Substitutions in a minibinder against thiamine biosynthesis protein ThiS

The surface covered by the binder was a largely hydrophobic patch of strands, bordered by loops bearing aromatic and charged residues, a short helix and the C-terminal tail. It belonged to thiamine biosynthesis protein ThiS from unclassified Gammaproteobacteria.

Target sequence: MRITLNNEIMELDDDHSLLAVLTKRGFDQAYYAAAVNRHFIPRSLHGETLLKEGDVIEIISPMQGG

Starting minibinder, 81 residues: SVGELEGAFELIFNIFEKASSLRKLRLVLRIAIAFLKYVIKELRKEENKEDIKKLKEIIRKAKRLIRRIKRAIKRLEEALQ

The predicted pose of the binder on its target:
């Protein structure tokens, strides 16, 4: 399955949750803000938010270089 | 919860303060707008008076932050012309 993360195409294999994307890119231990298709997703819902083909994910953190 | 949303606002604010590129500023703007819409939706569902006050304050601060981000973007765009 293909999604867009911060304007880059990313392939997801088995776990299609937003949390899986965050974990794969190393965001699982950091503070961050996330949106899916321009909808803000609070952190408590990241594990239950399922992605679909072509979703546009935006993730931002203070620790990501500007 | 309101506490989670207060934390999310502080995070978005900190990201804006550290953002130095148009790419990062445009991204934080989109997330700030999405966040504002989410908090407005939560305010409509809230019945607790103390939480209503907190959500209204978050909305006021988010609107002000969005204006600041838009001004920062305009400044950088003009500087790059």
């Amino acid at each position: 399955m293909r999604i867009t993360l911060n304007n880059e195409i990313m392939e997801l294999d088995d776990d299609h949750s937003l949390l899986a994307v965050l974990t794969k890119r190393g965001f699982d231990q950091a503070y961050y803000a996330a949106a899916v298709n321009r909808h803000f997703i609070p952190r408590s819902l990241h594990g239950e938010t399922l992605l679909k083909e072509g979703d546009v994910i935006e993730i931002i953190s203070p620790m990501q270089g500007g | 919860s309101v506490g989670e949303l207060e934390g999310a606002f502080e995070l978005i604010f900190n990201i804006f303060e550290k953002a130095s590129s148009l790419r990062k500023l445009r991204l934080v703007l989109r997330i700030a707008i999405a966040f504002l819409k989410y908090v407005i939706k939560e305010l409509r569902k809230e019945e607790n008076k103390e939480d209503i006050k907190k959500l209204k304050e978050i909305i006021r601060k988010a609107k002000r932050l969005i204006r600041r981000i838009k001004r920062a973007i305009k400044r950088l765009e003009e500087a790059l012309q």

From the binder's first helix, Glu4 hydrogen-bonded to target Arg43 and Ser44, while Leu11 lay against target Tyr31 and Tyr32. From its second helix, Lys24 reached the tail, Leu27 and Ile31 covered target Ile60, and Arg30 formed a salt bridge with target Glu58. Binder Ala34, Phe35 and Tyr38 gathered around target Phe40.

All structures were computed, and every change in binding described here was predicted rather than measured. Each step was compared with the parent sequence, meaning the best design up to that point. Substitutions always refer to the binder.

1. With p.Lys24Leu + p.Tyr38Met, the design ranked about level with the parent sequence, which was kept. Binder Leu24 could not make the lysine's hydrogen bonds to the backbone of target Ser61 and Gln64, while Met38 took over the tyrosine's contacts with target Phe40 and Pro42. Added packing elsewhere may have offset the lost bonds, or they may have contributed little.

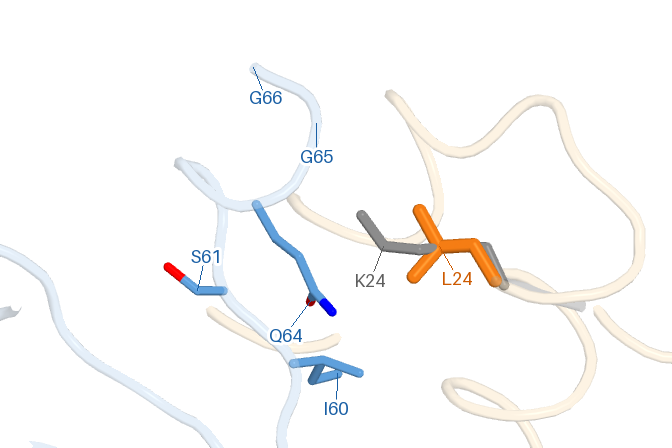
The p.Lys24Leu site, with the old side chain in gray, the new one in orange, and target residues including Ile60, Ser61 and Gln64 in blue. Throughout, dashed lines are the polar contacts of just the one model drawn; the discussion ignores those that don't recur across predictions.

2. The pair p.Val28Pro + p.Ala34Glu ranked lower and was dropped. Binder position 34 exchanged its contact with target Phe40 for one with target Arg38, without forming a salt bridge. Pro28 lay more fully against target Ile60 than valine had, but proline tends to disrupt a helix. Either substitution could have been responsible.

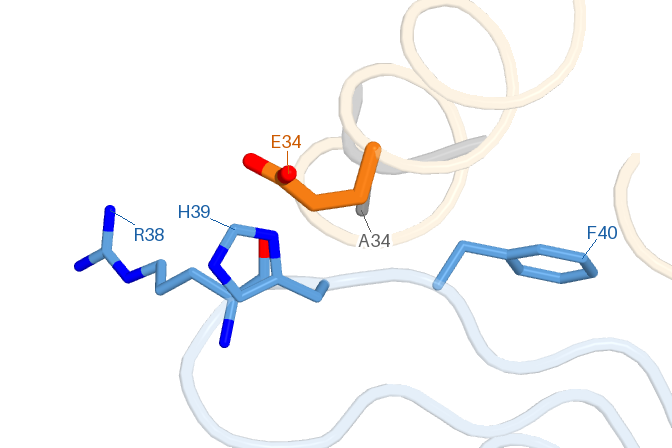
The substitution p.Ala34Glu beside target Arg38, His39 and Phe40.

3. Introducing p.Leu11Met + p.Ile31Met left the ranking essentially unchanged, and the parent sequence stood. Binder Met11 kept the contacts with the target's tyrosines but lost Pro62. Met31 stayed on target Ile60, leaving target Glu58 for Ala34 and Ala35. This patch apparently accepted other hydrophobic shapes.

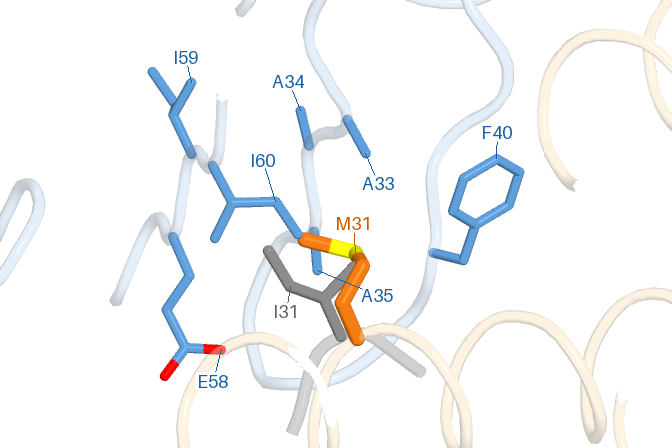
The substitution p.Ile31Met with target Ala33, Ala34, Ala35 and Ile60.

4. The variant p.Glu4Ile + p.Ile31Arg ranked far lower and was discarded. It could not be placed reliably on the target, so its contacts were unknown. Binder Ile31 had lain against target Ala33, Glu58 and Ile60, and a long, charged side chain plausibly fitted that mostly nonpolar site poorly. The effect of replacing Glu4 could not be separated from this.

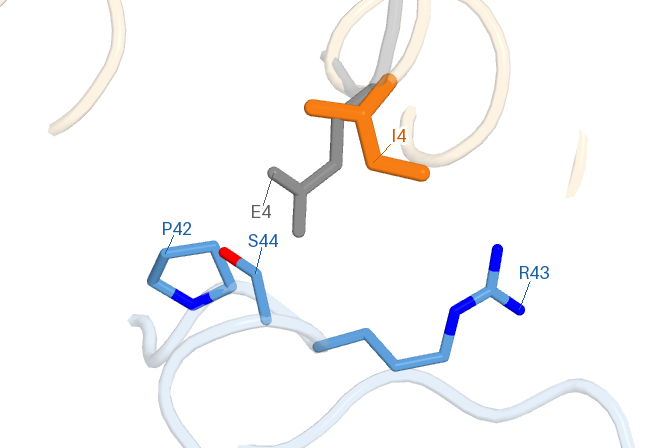
The substitution p.Glu4Ile, laid onto the earlier design's pose, near target Pro42, Arg43 and Ser44.

5. Combining p.Glu4Leu + p.Leu27Tyr + p.Arg30Trp also ranked far lower, leaving the parent sequence in place. No dependable binding arrangement emerged. The substitutions removed the side chains that had bonded to target Arg43, Ser44 and Glu58, and two bulky rings may have crowded the area around Glu58.

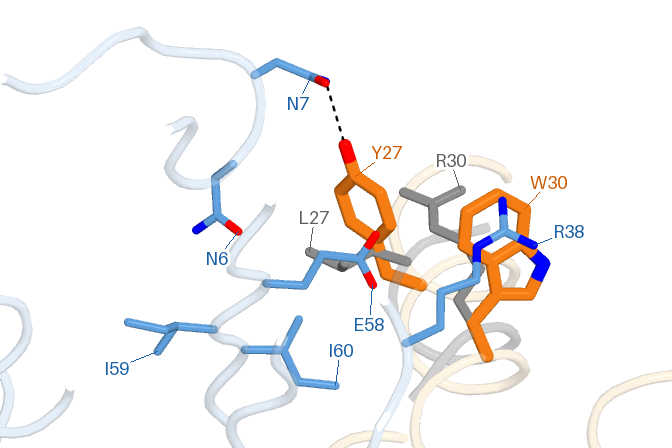
The substitutions p.Leu27Tyr + p.Arg30Trp with target Asn6, Arg38, Glu58 and Ile60.

6. For p.Lys24Val + p.Tyr38Arg, the ranking hardly moved, and neither substitution was retained. Binder Val24 made no lasting contact with the target. The binder's new Arg38 still lay along target Phe40 and Pro42 and added a hydrogen bond to the Phe40 backbone, suggesting that a long side chain could stand in for the ring.

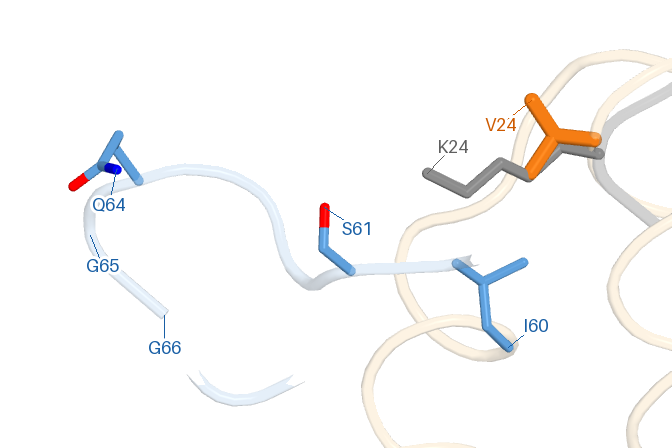
The substitution p.Lys24Val near target Ser61, Gln64 and Gly66.

7. The design carrying p.Lys24Ser + p.Phe35Met ranked alongside the parent sequence and did not replace it. Binder Ser24 lost the lysine's hold on the tail, while Met35 preserved the contact with target Phe40. Once again, the lysine appeared dispensable.

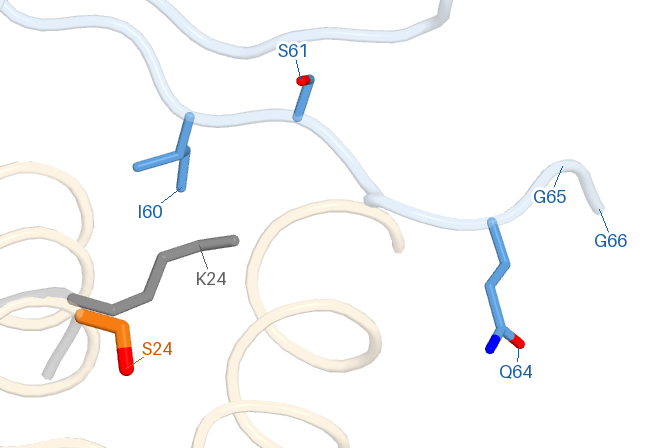
The substitution p.Lys24Ser near target Ile60, Ser61 and Gln64.

8. With p.Leu27Arg + p.Phe35Val, the design ranked higher and became the parent sequence. Binder Arg27 kept the leucine's contacts with target Glu58 and Ile60 and added a hydrogen bond to target Asn6. Val35 still touched target Phe40. Arginine probably suited its site because its hydrocarbon stem could cover the strand while its tip reached polar groups, although this step did not isolate its effect.

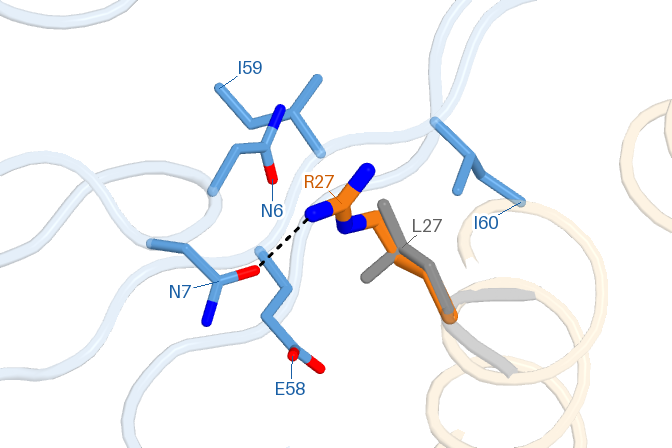
The substitution p.Leu27Arg with target Asn6, Asn7, Glu58 and Ile60.

9. The set p.Lys18Gly + p.Ile31Val + p.Val35Phe ranked higher and was carried forward, restoring the original Phe35. Binder position 18 had no stable target contact before or after, and position 35 remained on target Phe40. The smaller Val31 touched only target Ile60, which binder Ile12 now reached as well, and Lys24 regained a backbone bond to target Ser61 that had been lost in step 8. The helices may have settled more favorably, but no single substitution could be credited.

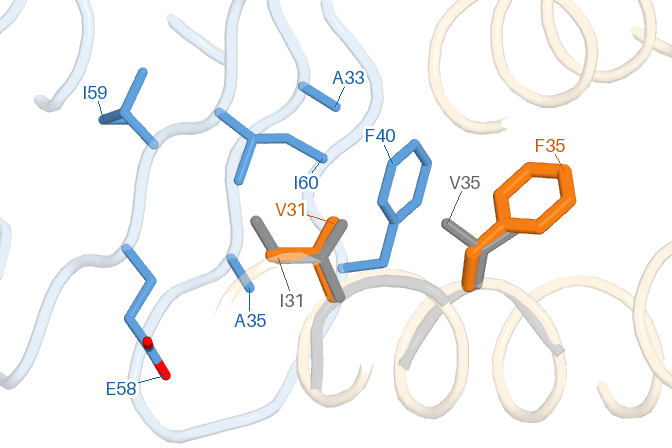
The substitutions p.Ile31Val + p.Val35Phe with target Ala33, Phe40, Glu58 and Ile60.

10. After p.Phe35Gln + p.Tyr38Leu, the design ranked far lower and was set aside. Its position on the target was uncertain. Both binder rings had lain against target Phe40, and each had been replaced separately in earlier steps without an overall penalty. Losing both, or making position 35 polar, probably left that residue poorly covered.

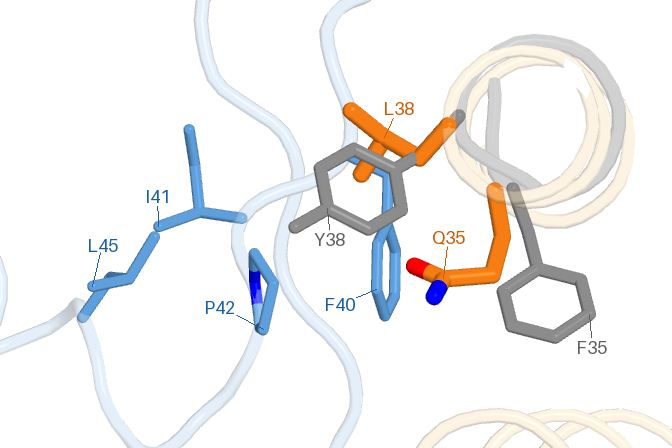
The substitutions p.Phe35Gln + p.Tyr38Leu, laid onto the earlier design's pose, near target Phe40 and Pro42.

11. The pair p.Glu4Asn + p.Lys24Leu ranked about the same as the parent sequence, which stayed. The binder lost its hydrogen bonds to target Arg43, Ser44, Ser61 and Gln64, along with a salt bridge that Arg27 had formed with target Glu58. Binder Leu11 gained contacts with target Ala33 and Pro62. Either that packing compensated, or those polar links added little.

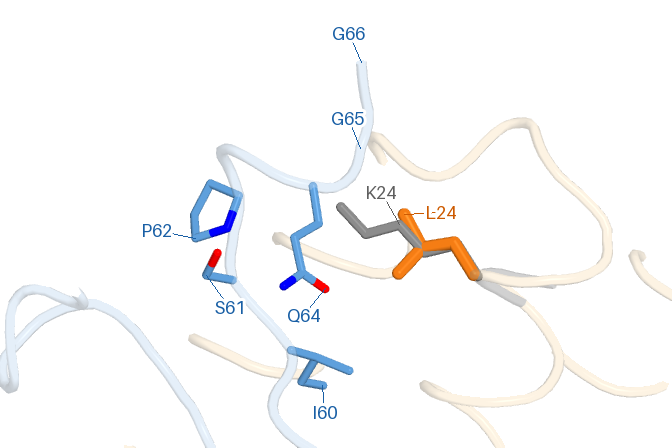
The substitution p.Lys24Leu beside target Ser61, Pro62, Gln64 and Gly66.

12. Together, p.Glu4Arg + p.Ile12Phe + p.Ala34Ile ranked far lower and were not kept. Binder Arg4 brought a positive charge close to target Arg43, where glutamate had made a backbone hydrogen bond. Phe12 and Ile34 touched more of the target than their predecessors, yet binder Arg27 lost its bond to target Asn6. Charge repulsion and displacement by the larger side chains were both plausible causes.

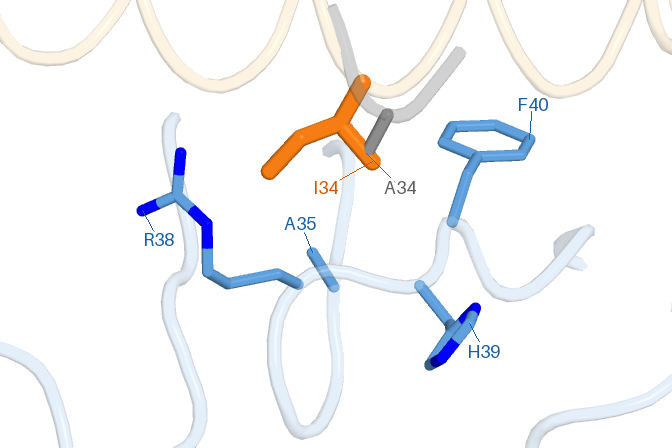
The substitution p.Ala34Ile with target Ala35, Arg38, His39 and Phe40.

13. The variant p.Arg30Ile + p.Phe35Ala + p.Tyr38Gln ranked far lower and was rejected. No trustworthy model of the complex resulted. Isoleucine could not reproduce the salt bridge from binder Arg30 to target Glu58, and, as in step 10, both rings facing target Phe40 were gone. Either loss may have mattered.

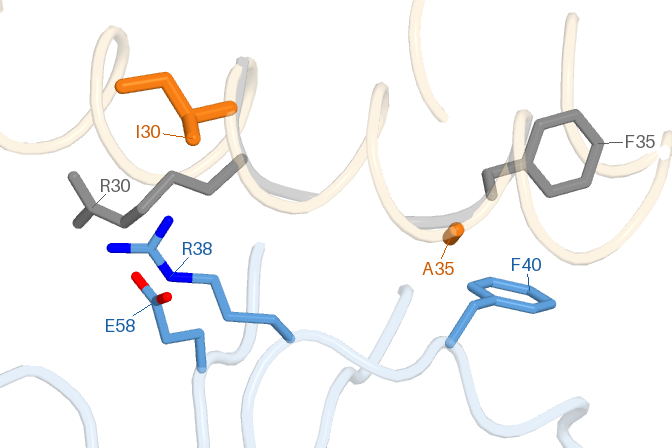
The substitutions p.Arg30Ile + p.Phe35Ala, laid onto the earlier design's pose, near target Arg38, Phe40 and Glu58.

14. With p.Lys24Phe + p.Leu25Tyr + p.Arg27Leu, the design ranked lower, so the parent sequence remained. Binder Phe24 traded the tail hydrogen bonds for contact with target Ile60, and position 25 stayed clear of the interface. Leu27 preserved the arginine's packing but not its bonds to target Asn6 and Glu58. Since position 24 had tolerated several replacements, the loss of Arg27 was the likeliest cause.

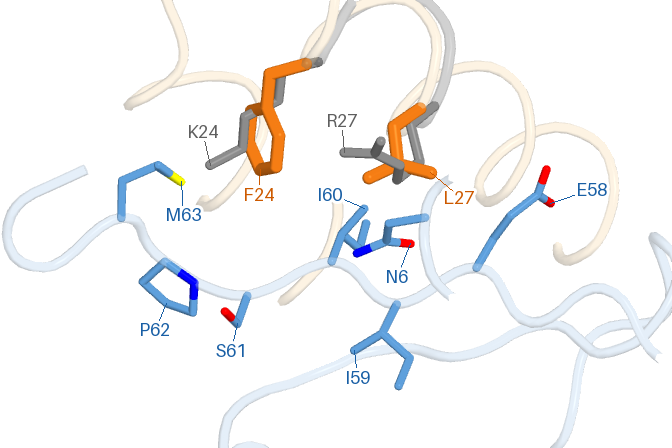
The substitutions p.Lys24Phe + p.Arg27Leu with target Asn6, Glu58, Ile60 and Ser61.

15. The pair p.Leu11Asp + p.Ser21Thr ranked higher, giving a new parent sequence. Binder Asp11 kept contact with target Tyr31 but lost Tyr32, and Thr21 only grazed target Gly66. Elsewhere, binder Glu4, Ala8 and Asn14 gained packing against target Ser44, Phe40 and Tyr31, respectively. Contacts at the substituted positions did not themselves explain the improvement.

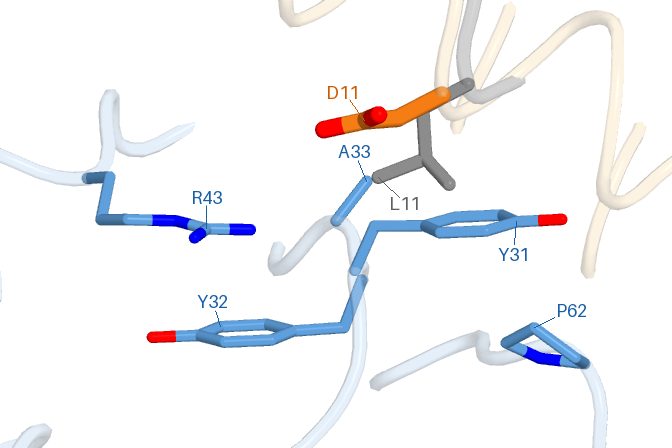
The substitution p.Leu11Asp with target Tyr31, Tyr32, Arg43 and Pro62.

16. On receiving p.Ile15Leu + p.Arg27Glu, the design ranked far lower and was dropped. Binder Leu15 kept the isoleucine's contacts and added target Pro62. In the parent sequence, Arg27 had bonded to target Asn6, Asn7, Glu58 and the Gly65 backbone, whereas Glu27 merely rested on target Ile60. Losing that network and placing a negative charge near target Glu58 probably accounted for the fall.

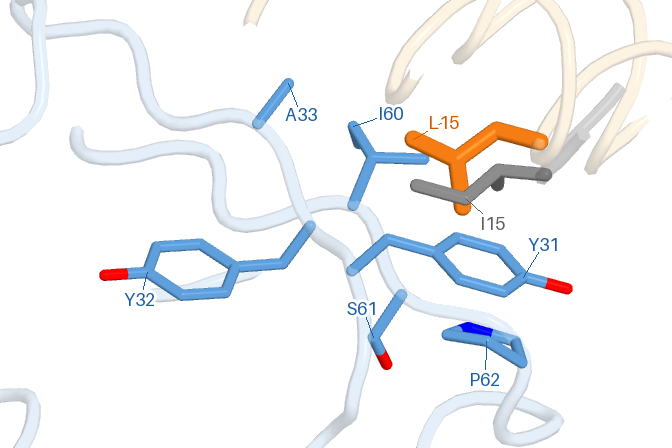
The substitution p.Ile15Leu with target Tyr31, Tyr32, Ile60, Ser61 and Pro62.

17. The variant p.Glu4Asp + p.Arg27Val ranked lower and was not adopted. The shorter binder Asp4 only brushed target Ser44. Val27 touched target Glu58, Ile60 and Gly66 but made none of the arginine's polar bonds. Because the Glu4 bonds had been lost in step 11 without a net cost, position 27 again seemed the more important change.

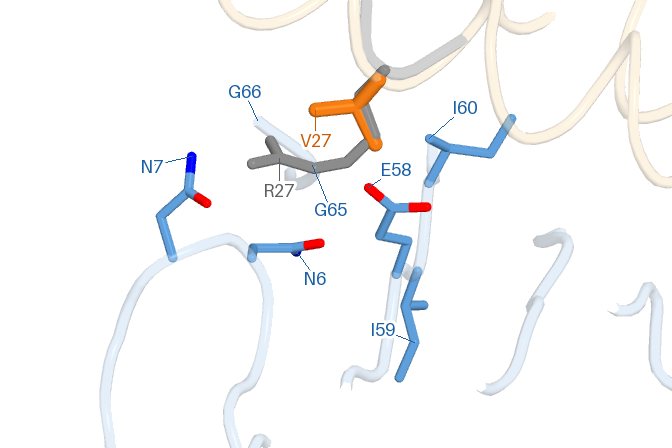
The substitution p.Arg27Val with target Asn6, Asn7, Glu58, Ile60 and Gly66.

The best design overall came from step 15. It carried p.Leu11Asp + p.Lys18Gly + p.Ser21Thr + p.Leu27Arg + p.Ile31Val, ranked far higher than the starting design in predicted binding, and had a confidently modelled interface.

Final sequence: SVGELEGAFEDIFNIFEGASTLRKLRRVLRVAIAFLKYVIKELRKEENKEDIKKLKEIIRKAKRLIRRIKRAIKRLEEALQ

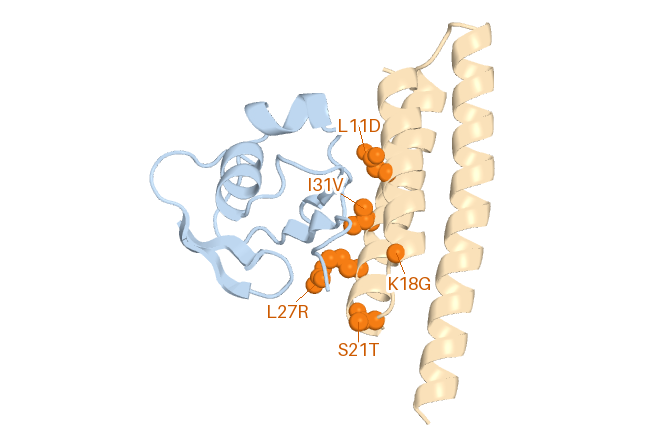
The whole final complex, with the target in pale blue, the binder in pale orange and the side chains that differ from the start as orange spheres.

For this target, the predictions favored arginine at binder position 27, lying across target Ile60 and bonding to target Asn6, Asn7, Glu58 and the tail. Every variant that replaced it ranked lower, most sharply the one with glutamate. Binder Arg30 also paired with target Glu58, although its contribution was never isolated. Moderate hydrophobic side chains at binder positions 12, 15, 28 and 31 covered target Ile60. Around target Phe40, the favored arrangement was a small residue at binder position 34, a hydrophobic one at 35 and an aromatic or long one at 38.

Binder position 24 was permissive, and positions 4 and 11 accepted some change. The designs predicted to bind less well included those with a positive charge near target Arg43, a negative charge near target Glu58, charged or much bulkier residues at binder positions 31 or 34, proline in the second helix, or neither ring left against target Phe40. Each of these features came with other substitutions, so the case for avoiding it remained an inference.